User: The target is the OB fold domain-containing, Ssb-like single-stranded DNA binding protein from the Asgard group: MPTNICDIQPNTNVDIKARVLMMQPPRTVRSKQGSPLQVAEAILGDSTGRIPLTLWQKQIYLVKVGNVVEITSAYASSFQGITRITLGRTGRLKVIEDPEFPTLHDLLQEIREEDDD

The starting nanobody is: QVQLVESGGGLVQAGGSLRLSCAASGSISSNNLMGWYRQAPGKERELVAAIFIATGYTYYADSVKGRFTISRDNAKNTVYLQMNSLKPEDTAVYYCAALDPLTMKKYWGQGTQVTVSS

Predicted starting complex, target first:
Amino acid sequence: MPTNICDIQPNTNVDIKARVLMMQPPRTVRSKQGSPLQVAEAILGDSTGRIPLTLWQKQIYLVKVGNVVEITSAYASSFQGITRITLGRTGRLKVIEDPEFPTLHDLLQEIREEDDD
Amino acid sequence: QVQLVESGGGLVQAGGSLRLSCAASGSISSNNLMGWYRQAPGKERELVAAIFIATGYTYYADSVKGRFTISRDNAKNTVYLQMNSLKPEDTAVYYCAALDPLTMKKYWGQGTQVTVSS
Repeated sequence: MPTNICDIQPNTNVDIKARVLMMQPPRTVRSKQGSPLQVAEAILGDSTGRIPLTLWQKQIYLVKVGNVVEITSAYASSFQGITRITLGRTGRLKVIEDPEFPTLHDLLQEIREEDDD
Repeated sequence: QVQLVESGGGLVQAGGSLRLSCAASGSISSNNLMGWYRQAPGKERELVAAIFIATGYTYYADSVKGRFTISRDNAKNTVYLQMNSLKPEDTAVYYCAALDPLTMKKYWGQGTQVTVSS
């Protein structure tokens, strides 16, 4: 059973189903050995929350904004108080069709009245 | 903090056009989504169109697709909504919003009235 995004705990492997809400443009960083690596961050969402997913190299091109994805065995970690996920060696990502999953409209439509200015 | 100021609303005949502007002040992350929502009397505020600041990806509600175009002028920190082929059903208060897609926090403008007469 997929874990709700709001329930993801750092330092665990998780299975999730989510929609890609946003993709950052890929950028180049350098490995410890100086080799160039491409990285991009996606924001995934379900009805319970949002979470960053870090995508490396060819993984970046597996998804587009609006896709529904099933991800198995992704690794969740915490950095500066923000929980995020990556595929790592064990993670698998599959783009699926799920007409019952909340649409991009539904997920962007969500209105929160909180004011923390 | 972000302040959003809408302009460009008004009264127009069906079939006409209007262009809305939303000037943003303050710090807006390049990762933010900006867009337009609208609220007709007695209805909930609904998403109309959005643009992803970093990529330029655009999204449109089905009810406006093909008639409305969202764009951004990065130099002016301004987002536009070109509304063509307007229908009475488009009558609403249009709100500009900036959305942080990770936190789901939205910053709202005060709204601008669009009225489409038959």

How does it sit?

Model: All structures and binding effects here are computed, not measured. With each chain numbered sequentially, CDR1 and CDR2 meet target Leu21, Met22, Gln24, Pro25 and Val65. Binder Leu33, Leu47 and Tyr59 lie against the target helix carrying Leu108, while CDR3 covers target Ile43 and Arg50 to Pro52, reaching the loop after that helix.

User: What about isoleucine in place of Asn31, which hydrogen-bonds to target Gln24, and phenylalanine in place of Tyr57, which touches target Val65?

Model: The pair is predicted to be harmful. Both contacts disappear, the first presumably because isoleucine's side chain cannot hydrogen-bond. The starting design remains the parent sequence, which only a helpful candidate replaces.

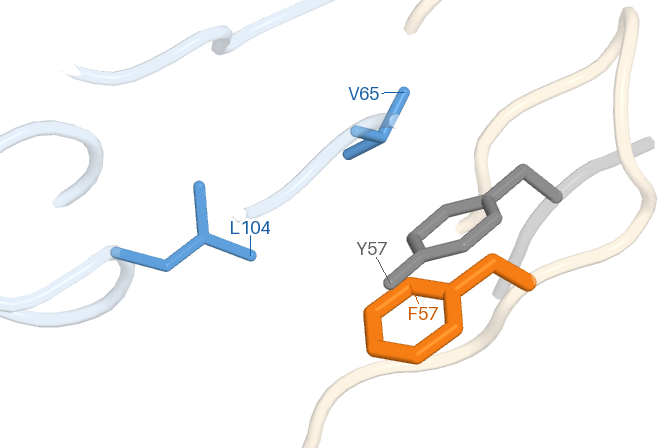
Phenylalanine (orange) in place of Tyr57 (gray), with target Val65 and Leu104 (blue). Throughout, dashed lines are the polar contacts of just the one model drawn; only those that persist from model to model count as bonds in the text.

User: Methionine in place of Leu33, against target Leu108, and arginine in place of Lys106, which hydrogen-bonds to target Glu110's backbone?

Model: This is predicted to be helpful, and both changes enter the parent sequence. The old contacts persist, while Arg106 also touches target Ile111 and bonds to target Leu108's backbone. Arginine's additional hydrogen-bond donors may suit these backbone carbonyls.

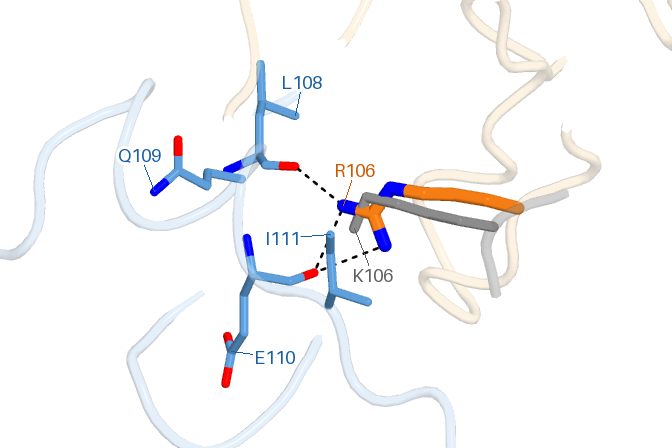
Arginine in place of Lys106, with target Leu108 to Ile111.

User: Tryptophan in place of Phe52, on target Met22, and histidine in place of Leu102, on target Ile43 and Arg50 to Pro52?

Model: Together they are predicted to be harmful. Trp52 gains contacts, including target Val65 and Leu104, but the binder shifts and His102 loses leucine's patch, perhaps being too polar.

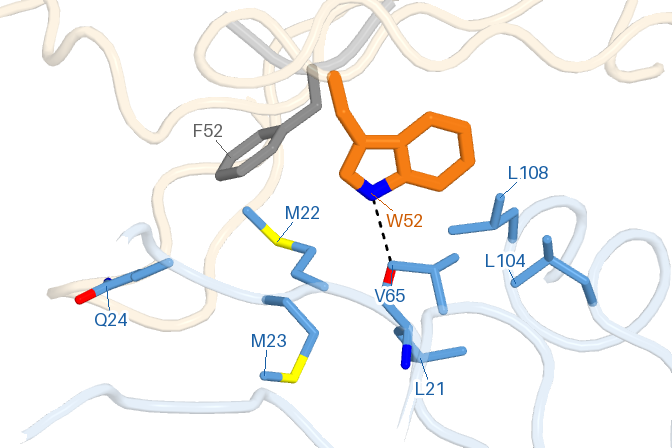
Tryptophan in place of Phe52, with target Leu21, Met22 and Val65.

User: Glutamate in place of Thr55, on target Pro25, and phenylalanine in place of Leu99, which grazes target Leu108?

Model: The predicted effect is harmful. Phe99 rests against target Leu108, but Glu55 leaves the proline, whose nonpolar ring probably suits a charge poorly.

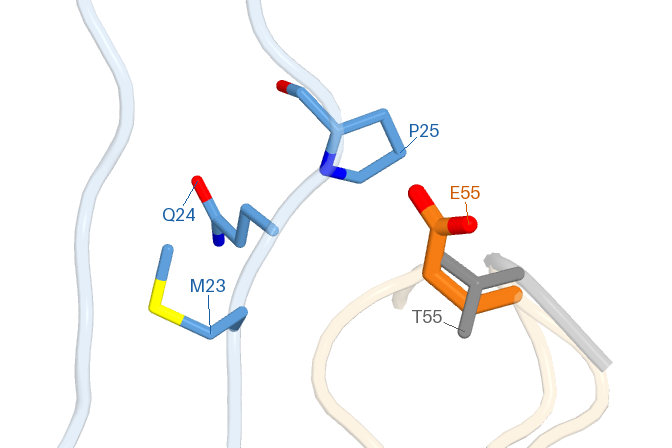
Glutamate in place of Thr55, with target Met23 to Pro25.

User: Methionine in place of Tyr57, on target Val65, and tyrosine in place of Arg106, bonded to the target's backbone?

Model: This candidate is predicted to be harmful. Met57 keeps the valine contact, while Tyr106 bonds to target Arg50, apparently a poor trade for the backbone bonds.

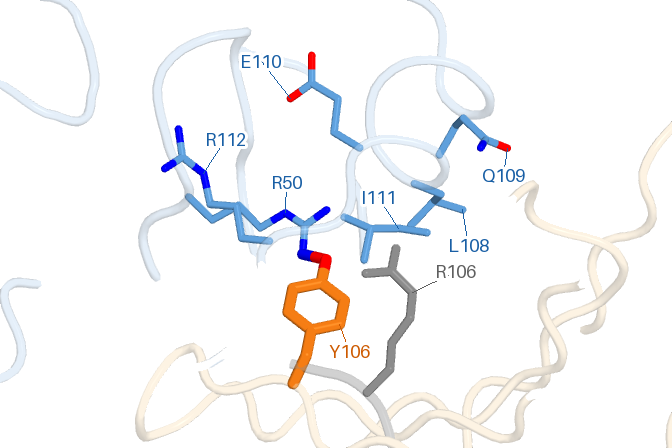
Tyrosine in place of Arg106, with target Arg50, Leu108 and Glu110.

User: At those same contacts, arginine in place of Tyr57 and lysine in place of Arg106?

Model: That is predicted to be very harmful. Arg57 still touches target Val65 and Lys106 target Ile111, but the backbone bonds vanish. Putting charge beside valine may add to the cost.

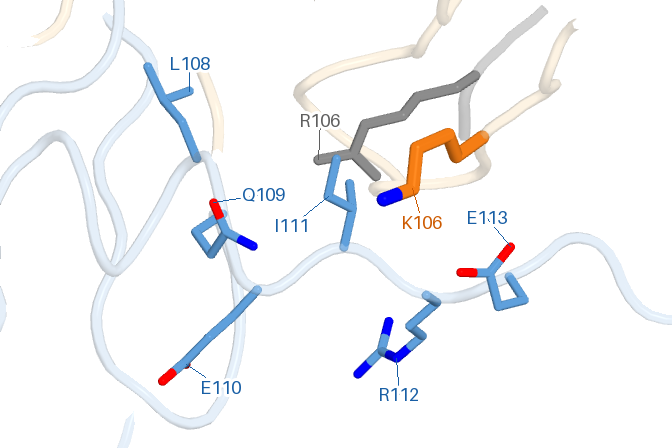
Lysine in place of Arg106, with target Leu108 to Glu113.

User: Isoleucine in place of both Leu99, grazing target Leu108, and Leu102, on the patch around target Pro52?

Model: These changes are predicted to be harmful. Ile99 has no stable contact, and Ile102 leaves the patch for target Ile82. Branching nearer the backbone may spoil the fit.

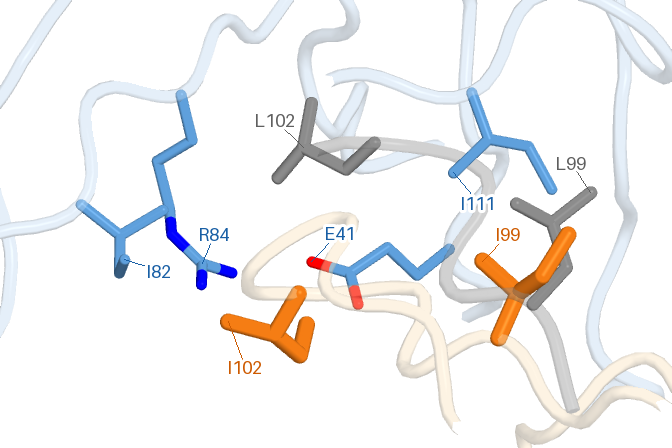
Isoleucine in place of Leu99 and Leu102, with target Ile82 and Ile111, the old binder overlaid on the new pose.

User: Aspartate in place of Met33 and phenylalanine in place of Met104? Both methionines touch target Leu108, and the second also target Arg50.

Model: The combination is predicted to be severely harmful. No reliable pose emerges, so contacts cannot explain it, though burying aspartate against leucine could be costly.

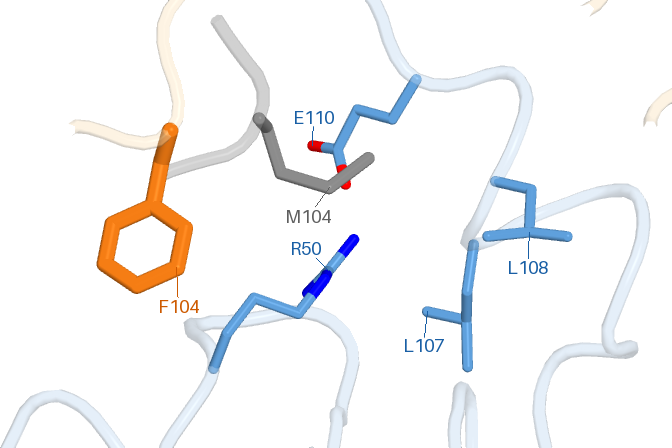
Phenylalanine in place of Met104, overlaid on the earlier pose, with target Arg50 and Leu108.

User: Histidine in place of Leu99, grazing target Leu108, and leucine in place of Pro101, on target Met22 and Ile43?

Model: This pair is predicted to be helpful and joins the parent sequence. His99 has no lasting contact, but Leu101 bridges target Met22 and Leu108, plausibly filling a hydrophobic gap. Binder Ser30 gains a hydrogen bond to target Gln24, and binder Asn31 settles against target Met22 and Ile43.

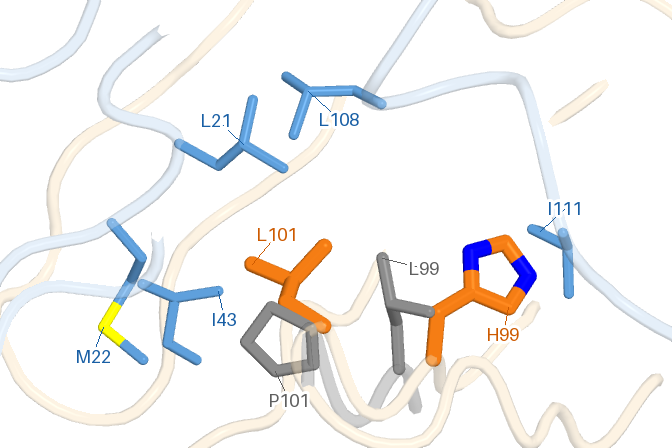
Leucine in place of Pro101 and histidine in place of Leu99, with target Met22 and Leu108.

User: Tyrosine in place of Phe52, now on target Leu21, Met22, Val65 and Leu108, and phenylalanine in place of Leu102, on target Arg50 to Pro52?

Model: A harmful effect is predicted. Tyr52 bonds to target Leu21's backbone but loses target Leu108, while Phe102 trades target Ile51 for Ile43 and Ile82. The added bulk may disturb binder Asn31, which loses its new packing.

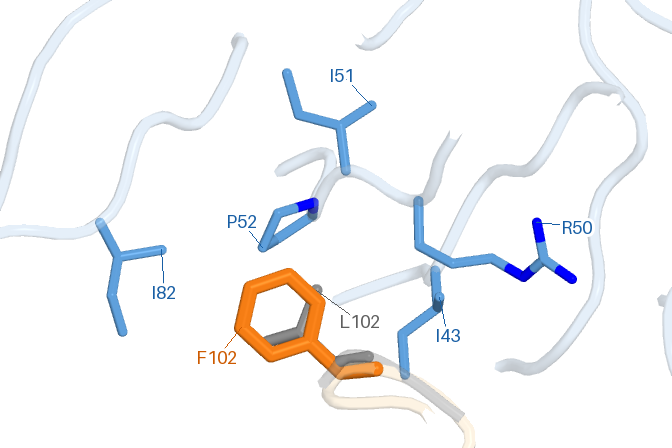
Phenylalanine in place of Leu102, with target Ile43, Pro52 and Ile82.

User: Phenylalanine in place of Leu102 on that patch again, with aspartate in place of Tyr57, on target Val65?

Model: This version is predicted to be very harmful. Phe102 touches target Pro52 and Ile82, and Asp57 finds no partner, probably being too short and charged for the valine.

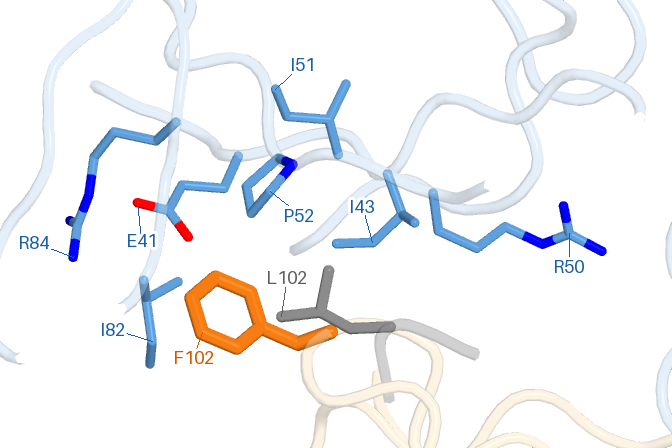
Phenylalanine in place of Leu102, with target Arg50, Pro52 and Ile82.

User: Serine in place of Phe52 and tyrosine in place of Leu101, where both current residues touch target Met22 and Leu108?

Model: They are predicted to be strongly harmful. The binder moves, Ser52 only skims the surface, and Tyr101 turns to target Glu41 and Ile43. The hydrophobic centre is probably left underfilled.

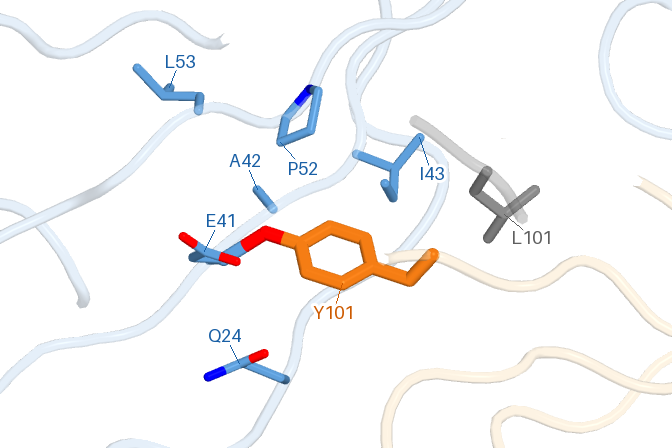
Tyrosine in place of Leu101, with target Glu41 and Ile43, the old binder overlaid on the new pose.

User: Tyrosine in place of the bridging Leu101, with histidine in place of Arg106, on target Ile111?

Model: This too is predicted to be very harmful. His106 moves to target Asp115, and Tyr101 touches target Met22 and Ile43 but not Leu108, suggesting that its ring cannot reproduce the bridge.

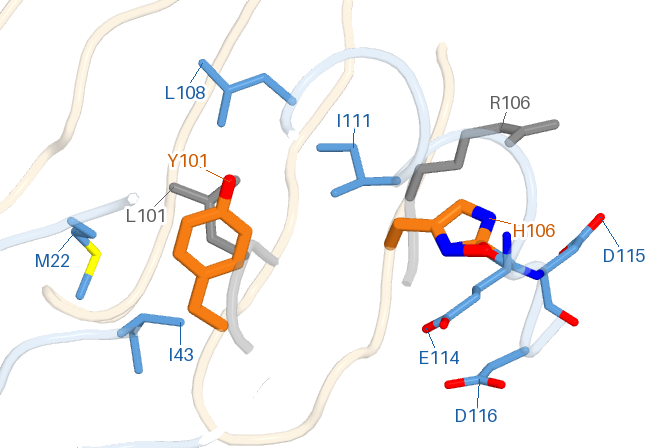
Histidine in place of Arg106 and tyrosine in place of Leu101, with target Met22 and Asp115.

User: Tyrosine in place of Asn31, on target Met22, Gln24 and Ile43, and glutamine in place of Leu102, on target Arg50 to Pro52?

Model: The predicted result is markedly harmful. Gln102 touches target Pro52 and Ile82, Tyr31 disengages, and binder Ser30 loses its bonds to target Gln24. Asparagine's small polar side chain may fit CDR1 better.

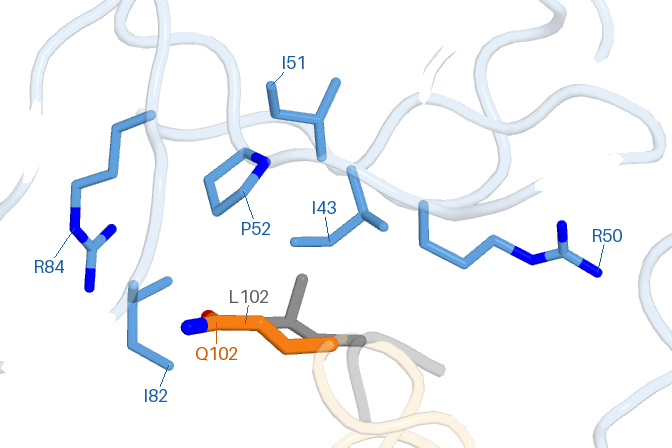
Glutamine in place of Leu102, with target Pro52 and Ile82.

User: Isoleucine in place of Met34 and asparagine in place of Asp100? Neither current residue steadily touches the target.

Model: The candidate is predicted to be helpful and becomes the parent sequence. Neither new residue makes steady contact, but binder His99 and Arg106 gain hydrogen bonds to target Leu108 and Asp115, respectively. The effect may be indirect, through loop shape or removal of a negative charge.

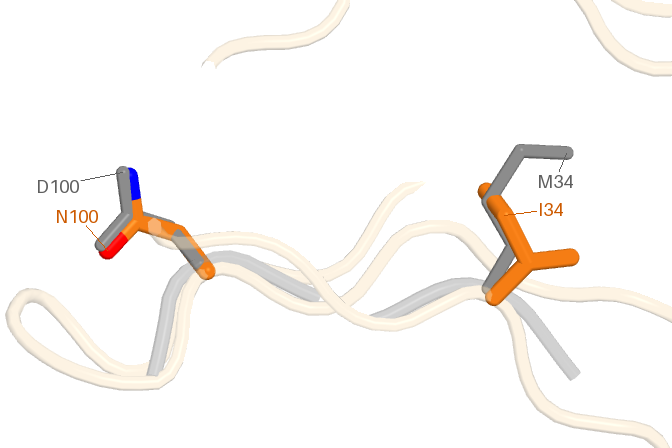
Isoleucine in place of Met34 and asparagine in place of Asp100.

User: Alanine in place of Ser30, bonded to target Gln24, and valine in place of Thr55, on target Pro25?

Model: Removing both hydroxyls is predicted to be very harmful. Val55 keeps the proline contact, but Ala30 loses the hydrogen bonds, a likely cost.

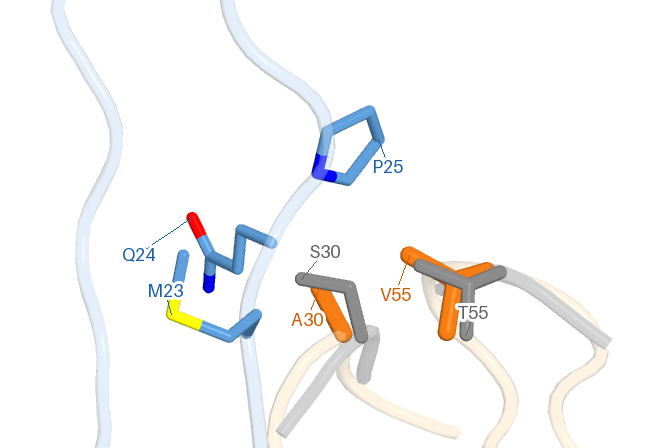
Valine in place of Thr55 and alanine in place of Ser30, with target Gln24 and Pro25.

User: Leucine in place of that same Ser30, and valine in place of Tyr59, which touches target Leu104 and Leu108 and bonds to target His105?

Model: These are predicted to be highly harmful. Leu30 merely brushes target Gln24, and Val59 keeps only the leucines. Hydrogen bonds lost at both sites probably matter.

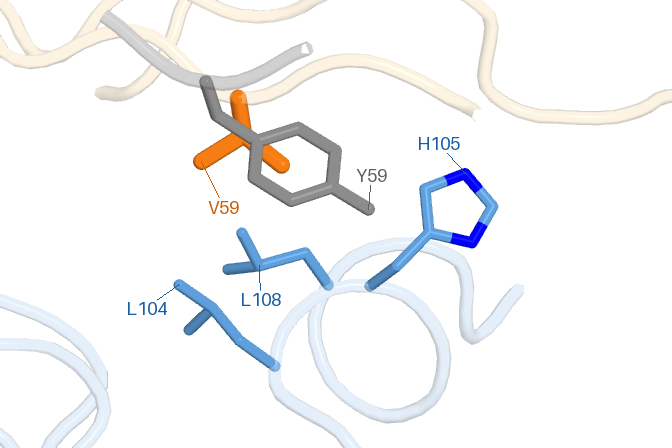
Valine in place of Tyr59, with target Leu104, His105 and Leu108.

User: Arginine in place of Tyr57, on target Val65, and lysine in place of Leu101, between target Met22 and Leu108?

Model: A severely harmful effect is predicted. The binder has no dependable placement, perhaps because both charges would face nonpolar surfaces.

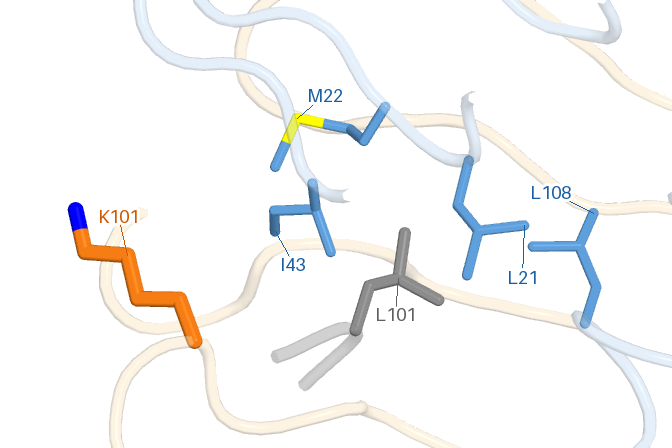
Lysine in place of Leu101, overlaid on the earlier pose, with target Met22 and Leu108.

User: Which design is best overall, and what does this target want?

Model: The best carries Met33, Ile34, His99, Asn100, Leu101 and Arg106, and is predicted to be far better than the start, with a confidently modelled interface: QVQLVESGGGLVQAGGSLRLSCAASGSISSNNMIGWYRQAPGKERELVAAIFIATGYTYYADSVKGRFTISRDNAKNTVYLQMNSLKPEDTAVYYCAAHNLLTMKRYWGQGTQVTVSS

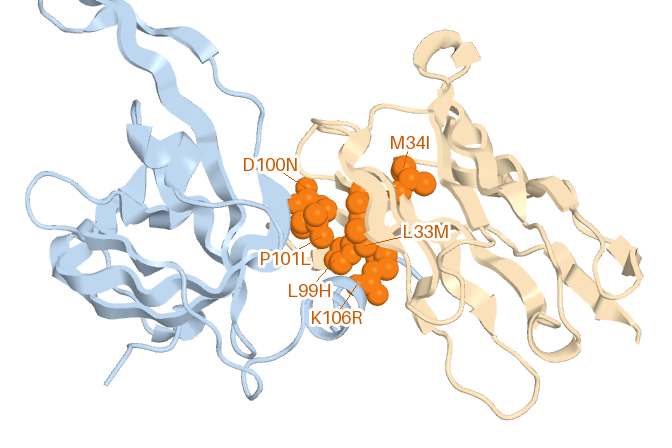
The final complex, with the target pale blue, the binder pale orange and changed side chains as orange spheres.

The predictions favor hydrophobic side chains around target Met22 and Leu108, supplied by binder Met33, Phe52 and Leu101. They also favor binder Leu102 on target Arg50 to Pro52, and binder Tyr57 on target Val65. Around these, they favor hydrogen bonds: small polar Ser30 and Asn31 to target Gln24, aromatic Tyr59 to target His105, and long Arg106 to the target's backbone near Glu110.

They argue against charges at binder positions 33, 55, 57 and 101, tyrosine at 101, replacing Leu102, and stripping hydrogen-bonding groups from the rim. Because every change comes paired with another, these single-position preferences remain inferences.